The target is UPF0735 ACT domain-containing protein B5G26_10595 from Anaerotignum.

Target sequence: MKEDKNFFIVDKSVLPEIFLKVMEVKNLLESKKEKTVQDAVNRVGISRSAFYKYRDAVHPLYENTRGKTVTIAANLDDTPGLLSAVLNSIATEGANILTINQTIPINGIANVTITIETNEMQGEFGRLMTQLENLQGMQSIKIIGRE

Starting minibinder: SRLLTVEDLERIPNVRALLDYLRRRARRTGARLRIRPVLDPPERRRLQGEPVRVYTLHIFAAFERGGRVRVREFNFAHAQPIRR

Predicted structure:
């Protein structure tokens, strides 16, 4: 792999407080708890200039919104049409299915593991999960992996 | 010992759902799609104390575009009770 970026992975405890505050500002804006940069930096207690200086240089190691693949584990009724509804929901939200593993149905319930690529989704992942949870015959569904 | 065909796969509802999705994906991306099913030799196992024969179907989907090929694997398992 050829990497042109000069990033290090460091423990949070060794970071200057300014970098931690920059991440707090990002979180406020991404969560929409604040609508403007000025309000967000005021709330956190740093200047606009300090925020922009470090904004693109400091990142969390595990970003929920930066994951390119997600693995979902679902327990489905072993009935015609249910998996089709799942696949259609995923496709409609703009996600790509990388693999499906359906294990042996036990007591009429199939365990299905689906790995999807989310980087081109038009909608929010949470909306997709809610749609899947509400399908008739969906016994359980959860995220078991992100990358 | 019969060779599996795409028509055989379309008779299995969950597999048909997958095939329909893969065809739509290929059309959307401009890729040529080739499907190759592989059925493993049946395995004997015990599930909840009962002897069963397990069949595993592997579906390899090759998406070809611009001289590049990407292969994805999809797996479906089914158990049939062993009866004497």
């Amino acid at each position: 792999m050829k990497e042109d970026k000069n990033f290090f992975i460091v423990d949070k405890s060794v970071l200057p407080e300014i970098f931690l505050k920059v991440m707090e500002v990002k979180n406020l804006l991404e969560s929409k708890k604040e609508k403007t940069v000025q309000d967000a930096v005021n709330r956190v207690g740093i200047s606009r200039s300090a925020f922009y200086k470090y904004r693109d240089a400091v990142h969390p190691l595990y970003e929920n919104t930066r994951g390119k693949t997600v693995t979902i584990a679902a327990n489905l009724d072993d009935t015609p049409g249910l998996l089709s509804a799942v696949l259609n929901s995923i496709a409609t939200e703009g996600a790509n299915i990388l693999t499906i593993n359906q294990t042996i149905p036990i007591n009429g319930i199939a365990n299905v593991t689906i790995t999807i690529e989310t980087n081109e989704m038009q909608g929010e992942f949470g909306r997709l999960m809610t749609q899947l949870e509400n399908l008739q015959g969906m016994q359980s569904i959860k995220i078991i992996g992100r990358e | 010992s019969r060779l599996l065909t795409v028509e055989d796969l379309e008779r299995i509802p969950n597999v048909r759902a997958l095939l329909d999705y893969l065809r739509r994906r290929a059309r959307r991306t401009g890729a040529r799609l080739r499907i190759r099913p592989v059925l493993d030799p049946p395995e004997r196992r015990r599930l909840q104390g009962e002897p069963v024969r397990v069949y595993t179907l592997h579906i390899f989907a090759a998406f070809e575009r611009g001289g590049r090929v990407r292969v994805r694997e999809f797996n479906f398992a089914h158990a049939q009770p062993i009866r004497r």

All structures and binding outcomes here are computed predictions rather than measurements.

## Mutant 1

With V54→A, E64→D and A77→Q in the starting binder, the modelled interaction gets stronger. Q77 keeps alanine's backbone pairing with target Q102 and its packing against T103 and I104. Shortening position 54 nearly removes its contact with target I104, which binder A79 now meets, while D64 has no steady partner. No single mutation can be credited, and all three carry forward in the current lead.

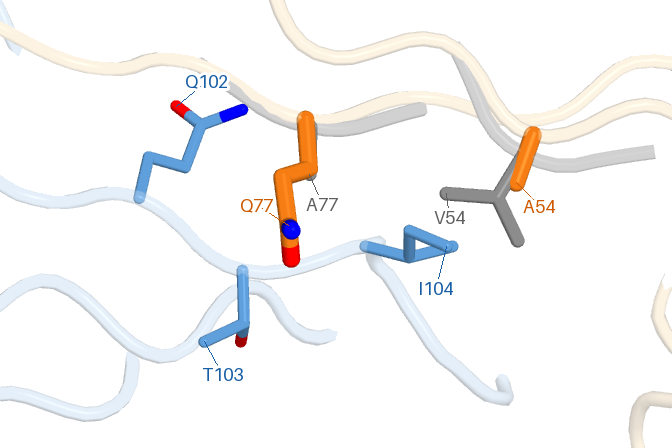
A77→Q and V54→A are shown with target Q102, T103 and I104, with old side chains gray, new ones orange and target residues blue. Each close-up shows one of several predicted models, with close polar atoms joined by dashes; a bond that most other predictions lack is treated as absent in the text.

## Mutant 2

R72→V, E73→Q and R84→Q give a predicted loss against the current lead. V72 still rests on target L98, but position 73 loses its backbone hydrogen bond to target T99, and binder F74 leaves L98. A new salt bridge from binder R70 to target E117 apparently cannot compensate for the looser strand.

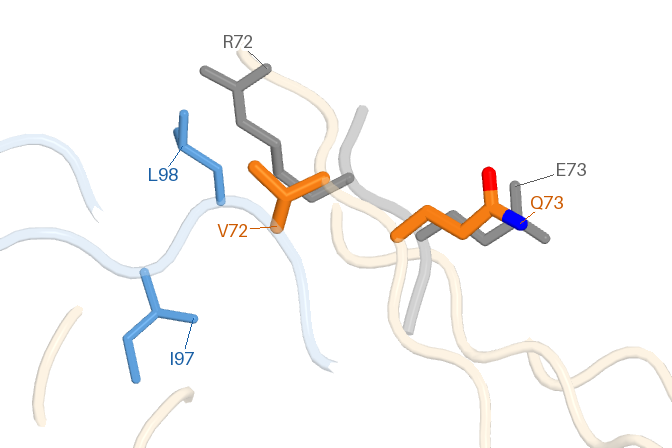
E73→Q and R72→V appear beside target I97 and L98.

## Mutant 3

R25→H, F74→L and A79→M are predicted to be severely damaging. In the current lead, R25 hydrogen-bonds to target N96, F74 covers target L98, T99 and I100, and A79 meets target I104. The mutant cannot be placed reliably, so lost reach at 25 and lost aromatic surface at 74 are only possible causes.

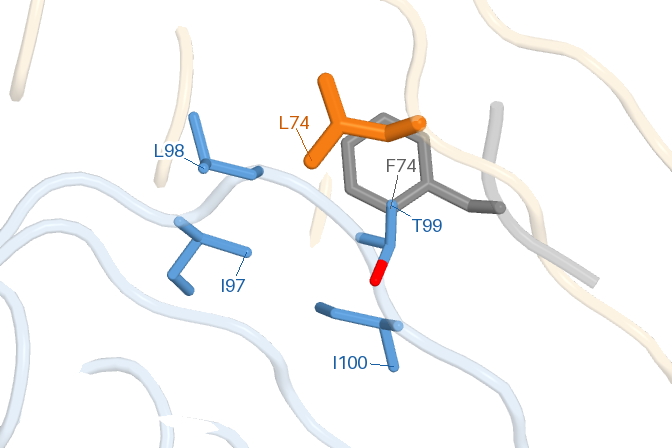
F74→L is shown with target I97 through I100.

## Mutant 4

N14→I, R24→V and F76→H bring a large predicted loss. No trustworthy complex emerges, but isoleucine and valine cannot supply the side-chain hydrogen bonds that N14 makes to target Q102 and R24 to target N88. Histidine also offers a smaller, more polar ring where F76 leans on Q102.

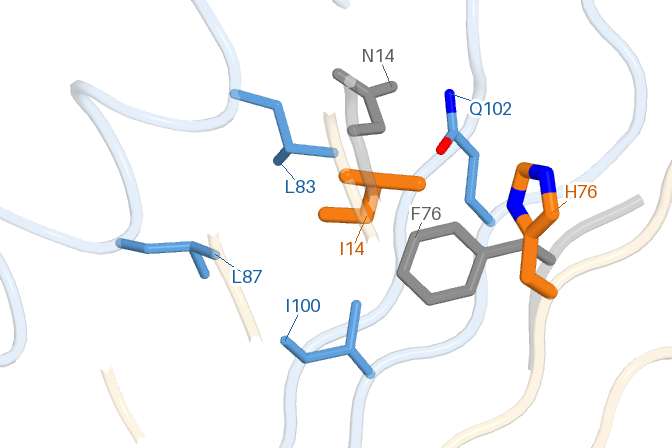
N14→I and F76→H appear with target L83, L87, I100 and Q102.

## Mutant 5

After E73→H, F74→I and N75→Y, the modelled interaction gets much weaker. The binder shifts, H73 lacks the backbone hydrogen bond to target T99, and I74 retains only target I100. Y75 preserves the backbone pairing but trades a hydrogen bond to target N101 for packing. Pairing at this position thus seems insufficient without suitable side chains along the strand.

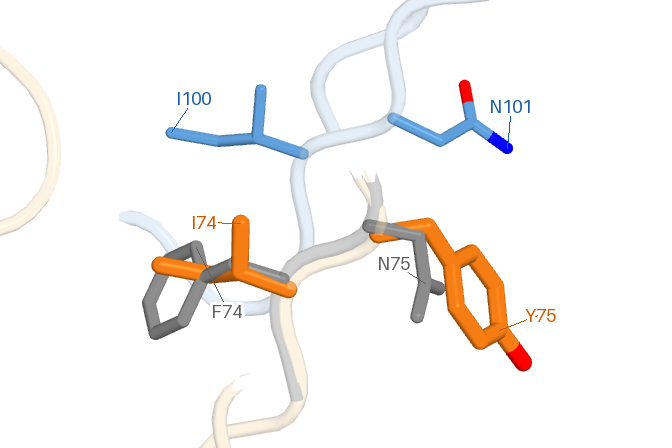
N75→Y and F74→I are shown near target I100 and N101, with the old binder laid onto the new pose.

## Mutant 6

The predicted effect of L18→R, R45→K and L47→R is strongly negative. In the current lead, L18 grazes target L87 and I100, while L47 rests against target I104 and R45 skims it. The mutant's placement is uncertain, but long, charged arginines plausibly suit these hydrophobic surfaces poorly.

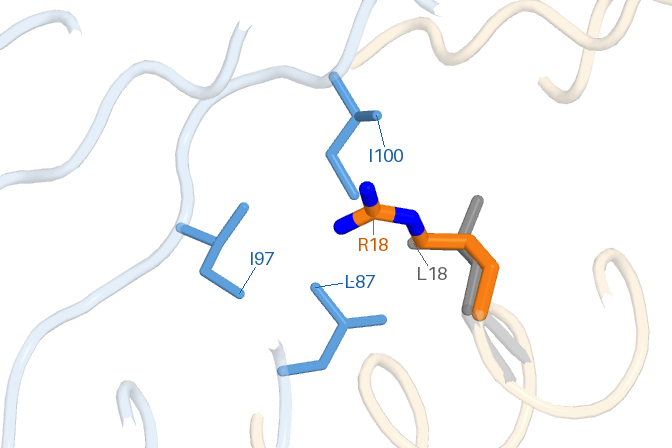
L18→R is laid onto the earlier design's pose beside target L87, I97 and I100.

## Mutant 7

Y21→F, R25→Q and H78→R are predicted to be tolerated, leaving the current lead in place. Without its hydroxyl, position 21 loses the hydrogen bond to the target I97 backbone but adds packing against I90 and N96. Q25 now bonds to that backbone, and R78 forms a salt bridge with target D78, while binder N14 loses its bond to target Q102. These exchanges appear to cancel.

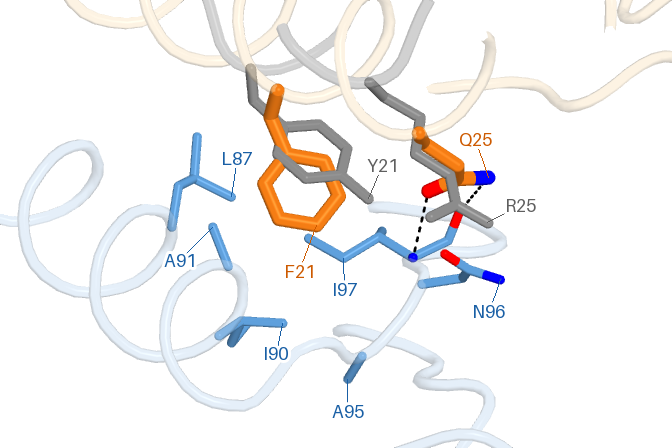
Y21→F and R25→Q appear with target L87, I90, A91, A95, N96 and I97.

## Mutant 8

N14→S, A54→L and A79→M make the modelled interaction much weaker. Serine keeps the hydrogen bond to target Q102 but gives up packing against L83. Despite their size, L54 and M79 only brush target I104, which A79 contacts more fully. Poorer packing at either site could be responsible.

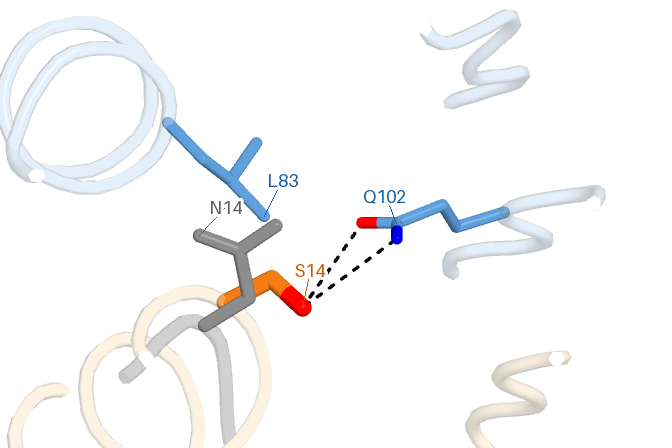
N14→S is shown near target L83 and Q102, with the old binder laid onto the new pose.

## Mutant 9

A large predicted loss follows R25→Y, E73→M and F74→W. The original residues hydrogen-bond to target N96 and T99 and cover L98 through I100. Tryptophan may be too bulky against this strand, though without a dependable model the cause stays open.

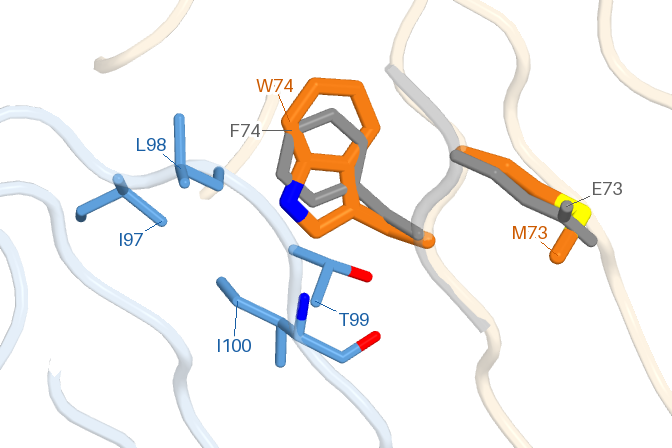
F74→W and E73→M are laid onto the earlier design's pose beside target I97 through I100.

## Mutant 10

S1→N, L18→G and R84→Q give a large predicted gain, and all three join the current lead. Neither terminal residue steadily contacts the target, and G18 only grazes target L87, but the binder shifts. Binder P13 now meets target P80, L47 moves from target I104 to I106, and R72 hydrogen-bonds to the target I97 backbone. E73 exchanges its bond to target T99 for backbone pairing with L98 and I100.

Removing the leucine side chain may let the helix and strand settle better against the target, although no mutant tests L18→G alone.

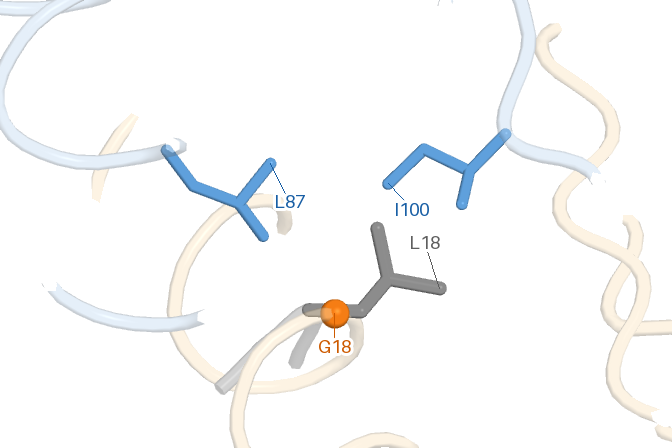
L18→G is shown with target L87 and I100.

## Mutant 11

For F74→M, Q77→S and A79→E, the predicted effect is strongly negative. The mutant has no reliable placement. Possible reasons are the loss of a rigid ring over target I97, T99 and I100, a shorter side chain near T103, and a new charge beside hydrophobic I104.

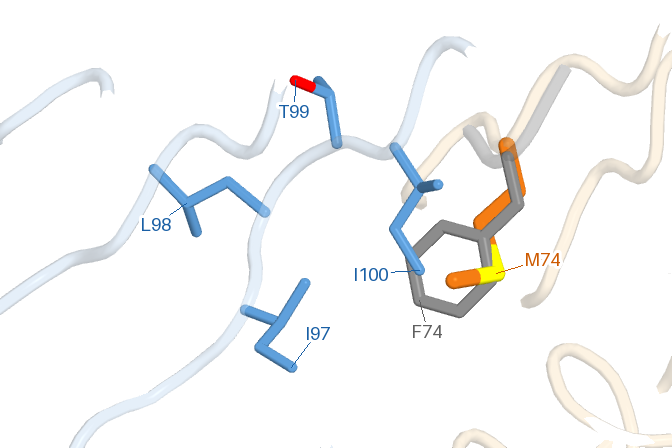
F74→M is laid onto the earlier design's pose beside target I97 through I100.

## Mutant 12

With A17→V, Q48→R and R70→V, the modelled interaction gets weaker. Valine at 17 reaches target L83 and L87 as well as S84, but the binder shifts, separating P13 from target P80 and Y21 from target A91. R48 keeps the hydrogen bond to target N107 but leaves I106, and position 70 has no steady contact. Extra bulk at 17 may displace the helix.

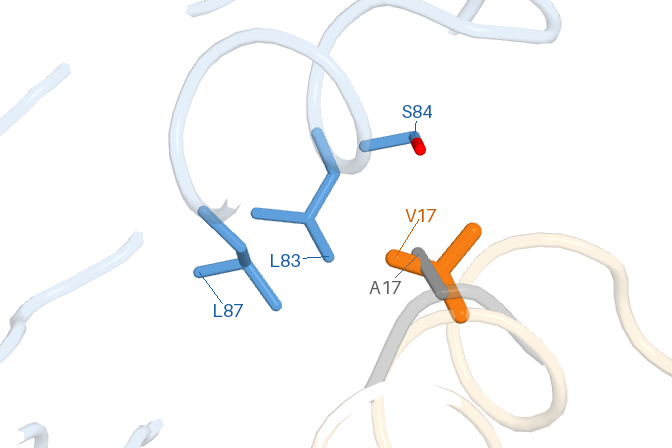
A17→V appears beside target L83, S84 and L87.

## Mutant 13

A17→Y, R24→L and Q77→Y are predicted to be highly damaging. Y17 takes over the hydrogen bond to target N88 that position 24 loses, and Y77 extends to target P105. However, the binder moves, breaking the contacts of its P13, N14 and Y21 with target P80, Q102 and L87, respectively. Again, a larger residue at 17 seems to gain contacts at its neighbours' expense.

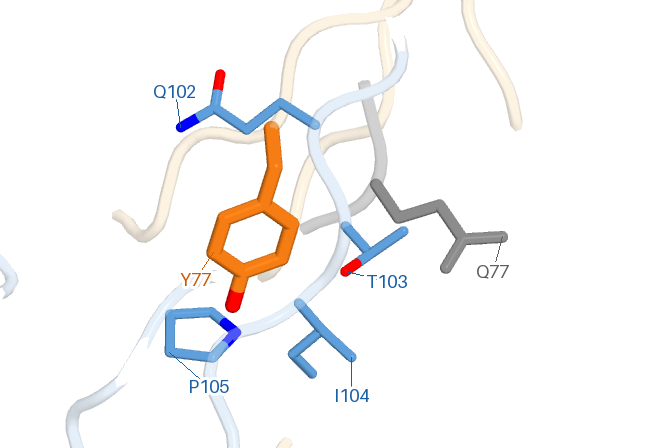
Q77→Y is shown with target Q102 through P105.

## Mutant 14

G18→Q, E73→L and N75→S produce a large predicted loss. In the current lead, the backbones of E73 and N75 pair with target L98, I100 and Q102, and N75 also hydrogen-bonds to target N101. The new complex is too uncertain to read, but serine may fall short of N101, and glutamine restores bulk at 18.

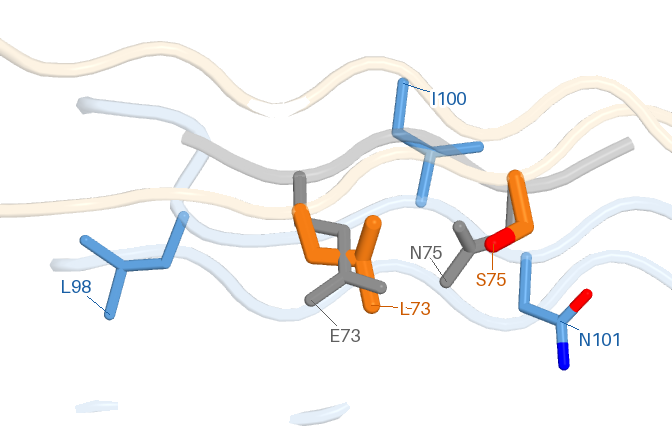
N75→S and E73→L appear with target L98, I100 and N101.

## Mutant 15

R24→D, L47→I and Q48→G leave the modelled interaction about unchanged and are not carried forward. The hydrogen bonds to target N88 and N107 disappear, while position 47 switches from target I106 to I104 and binder Q77 gains a backbone hydrogen bond to target Q102. The lost contacts appear dispensable, or at least replaceable.

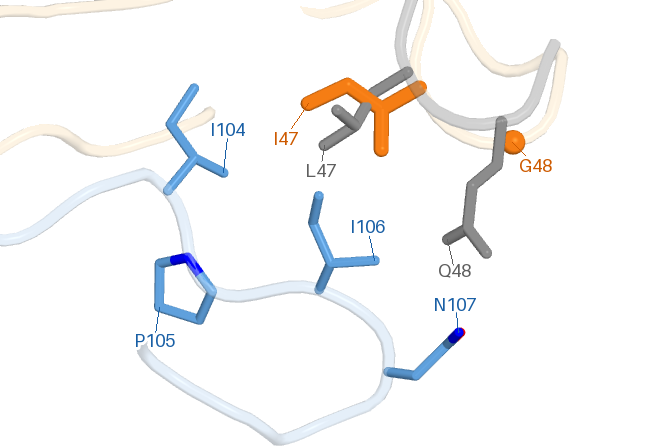
L47→I and Q48→G are shown with target I104 through N107.

## Mutant 16

The predicted effect of R25→S, R45→W and R72→Y is neutral, so the current lead stays. S25 loses target N96, but Y72 hydrogen-bonds to it and lies against N96, I97 and L98, giving up arginine's bond to the I97 backbone. W45 covers target I104 as binder L47 leaves target I106. Different binder positions seem able to serve the same patch.

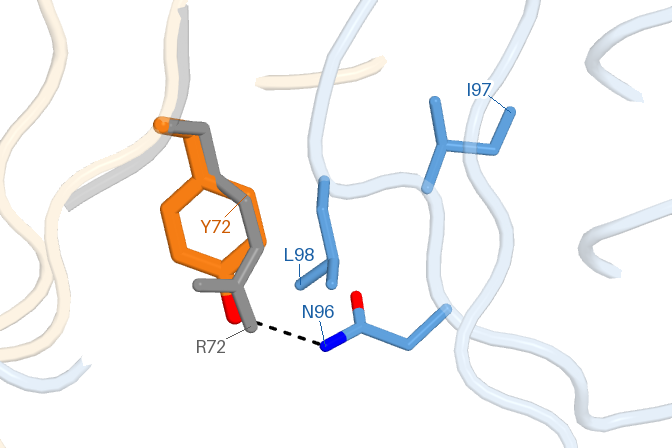
R72→Y is shown near target N96, I97 and L98, with the old binder laid onto the new pose.

## What the predictions favor

The best design is mutant 10, a large predicted gain over the start, carrying S1→N, L18→G, V54→A, E64→D, A77→Q and R84→Q.

Final sequence: NRLLTVEDLERIPNVRAGLDYLRRRARRTGARLRIRPVLDPPERRRLQGEPVRAYTLHIFAAFDRGGRVRVREFNFQHAQPIRQ

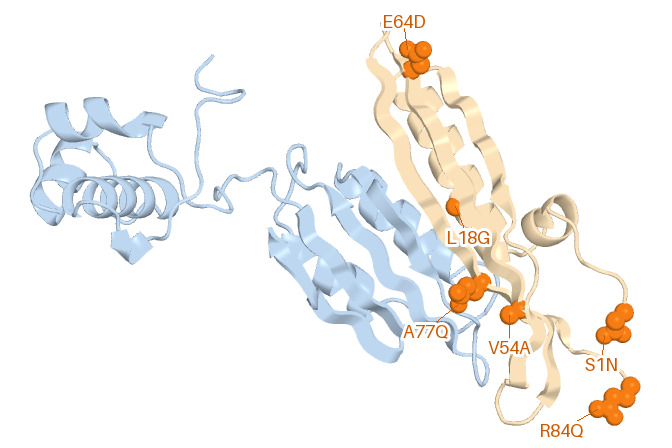
The final complex shows the target in pale blue and the binder in pale orange, with side chains that differ from the start as orange spheres.

The predictions favor a binder strand whose backbone at 73, 75 and 77 pairs with target L98, I100 and Q102. They favor phenylalanine at 74 over target I97 through I100, asparagine at 75 for target N101, and a small alanine at 79 against target I104. On the binder helix, they favor N14 reaching both target L83 and Q102, small residues at 17 and 18, and an aromatic ring at 21 against target L87, A91 and I97. Polar contacts from binder positions 24, 25 and 48 look more exchangeable.

Because mutations come in groups, these preferences are inferences. The changes to avoid are those that accompany predicted losses: replacing binder N14, E73, F74 or N75, adding bulk at 17, 18 or 79, and introducing charge at 18, 47 or 79, which face hydrophobic target residues.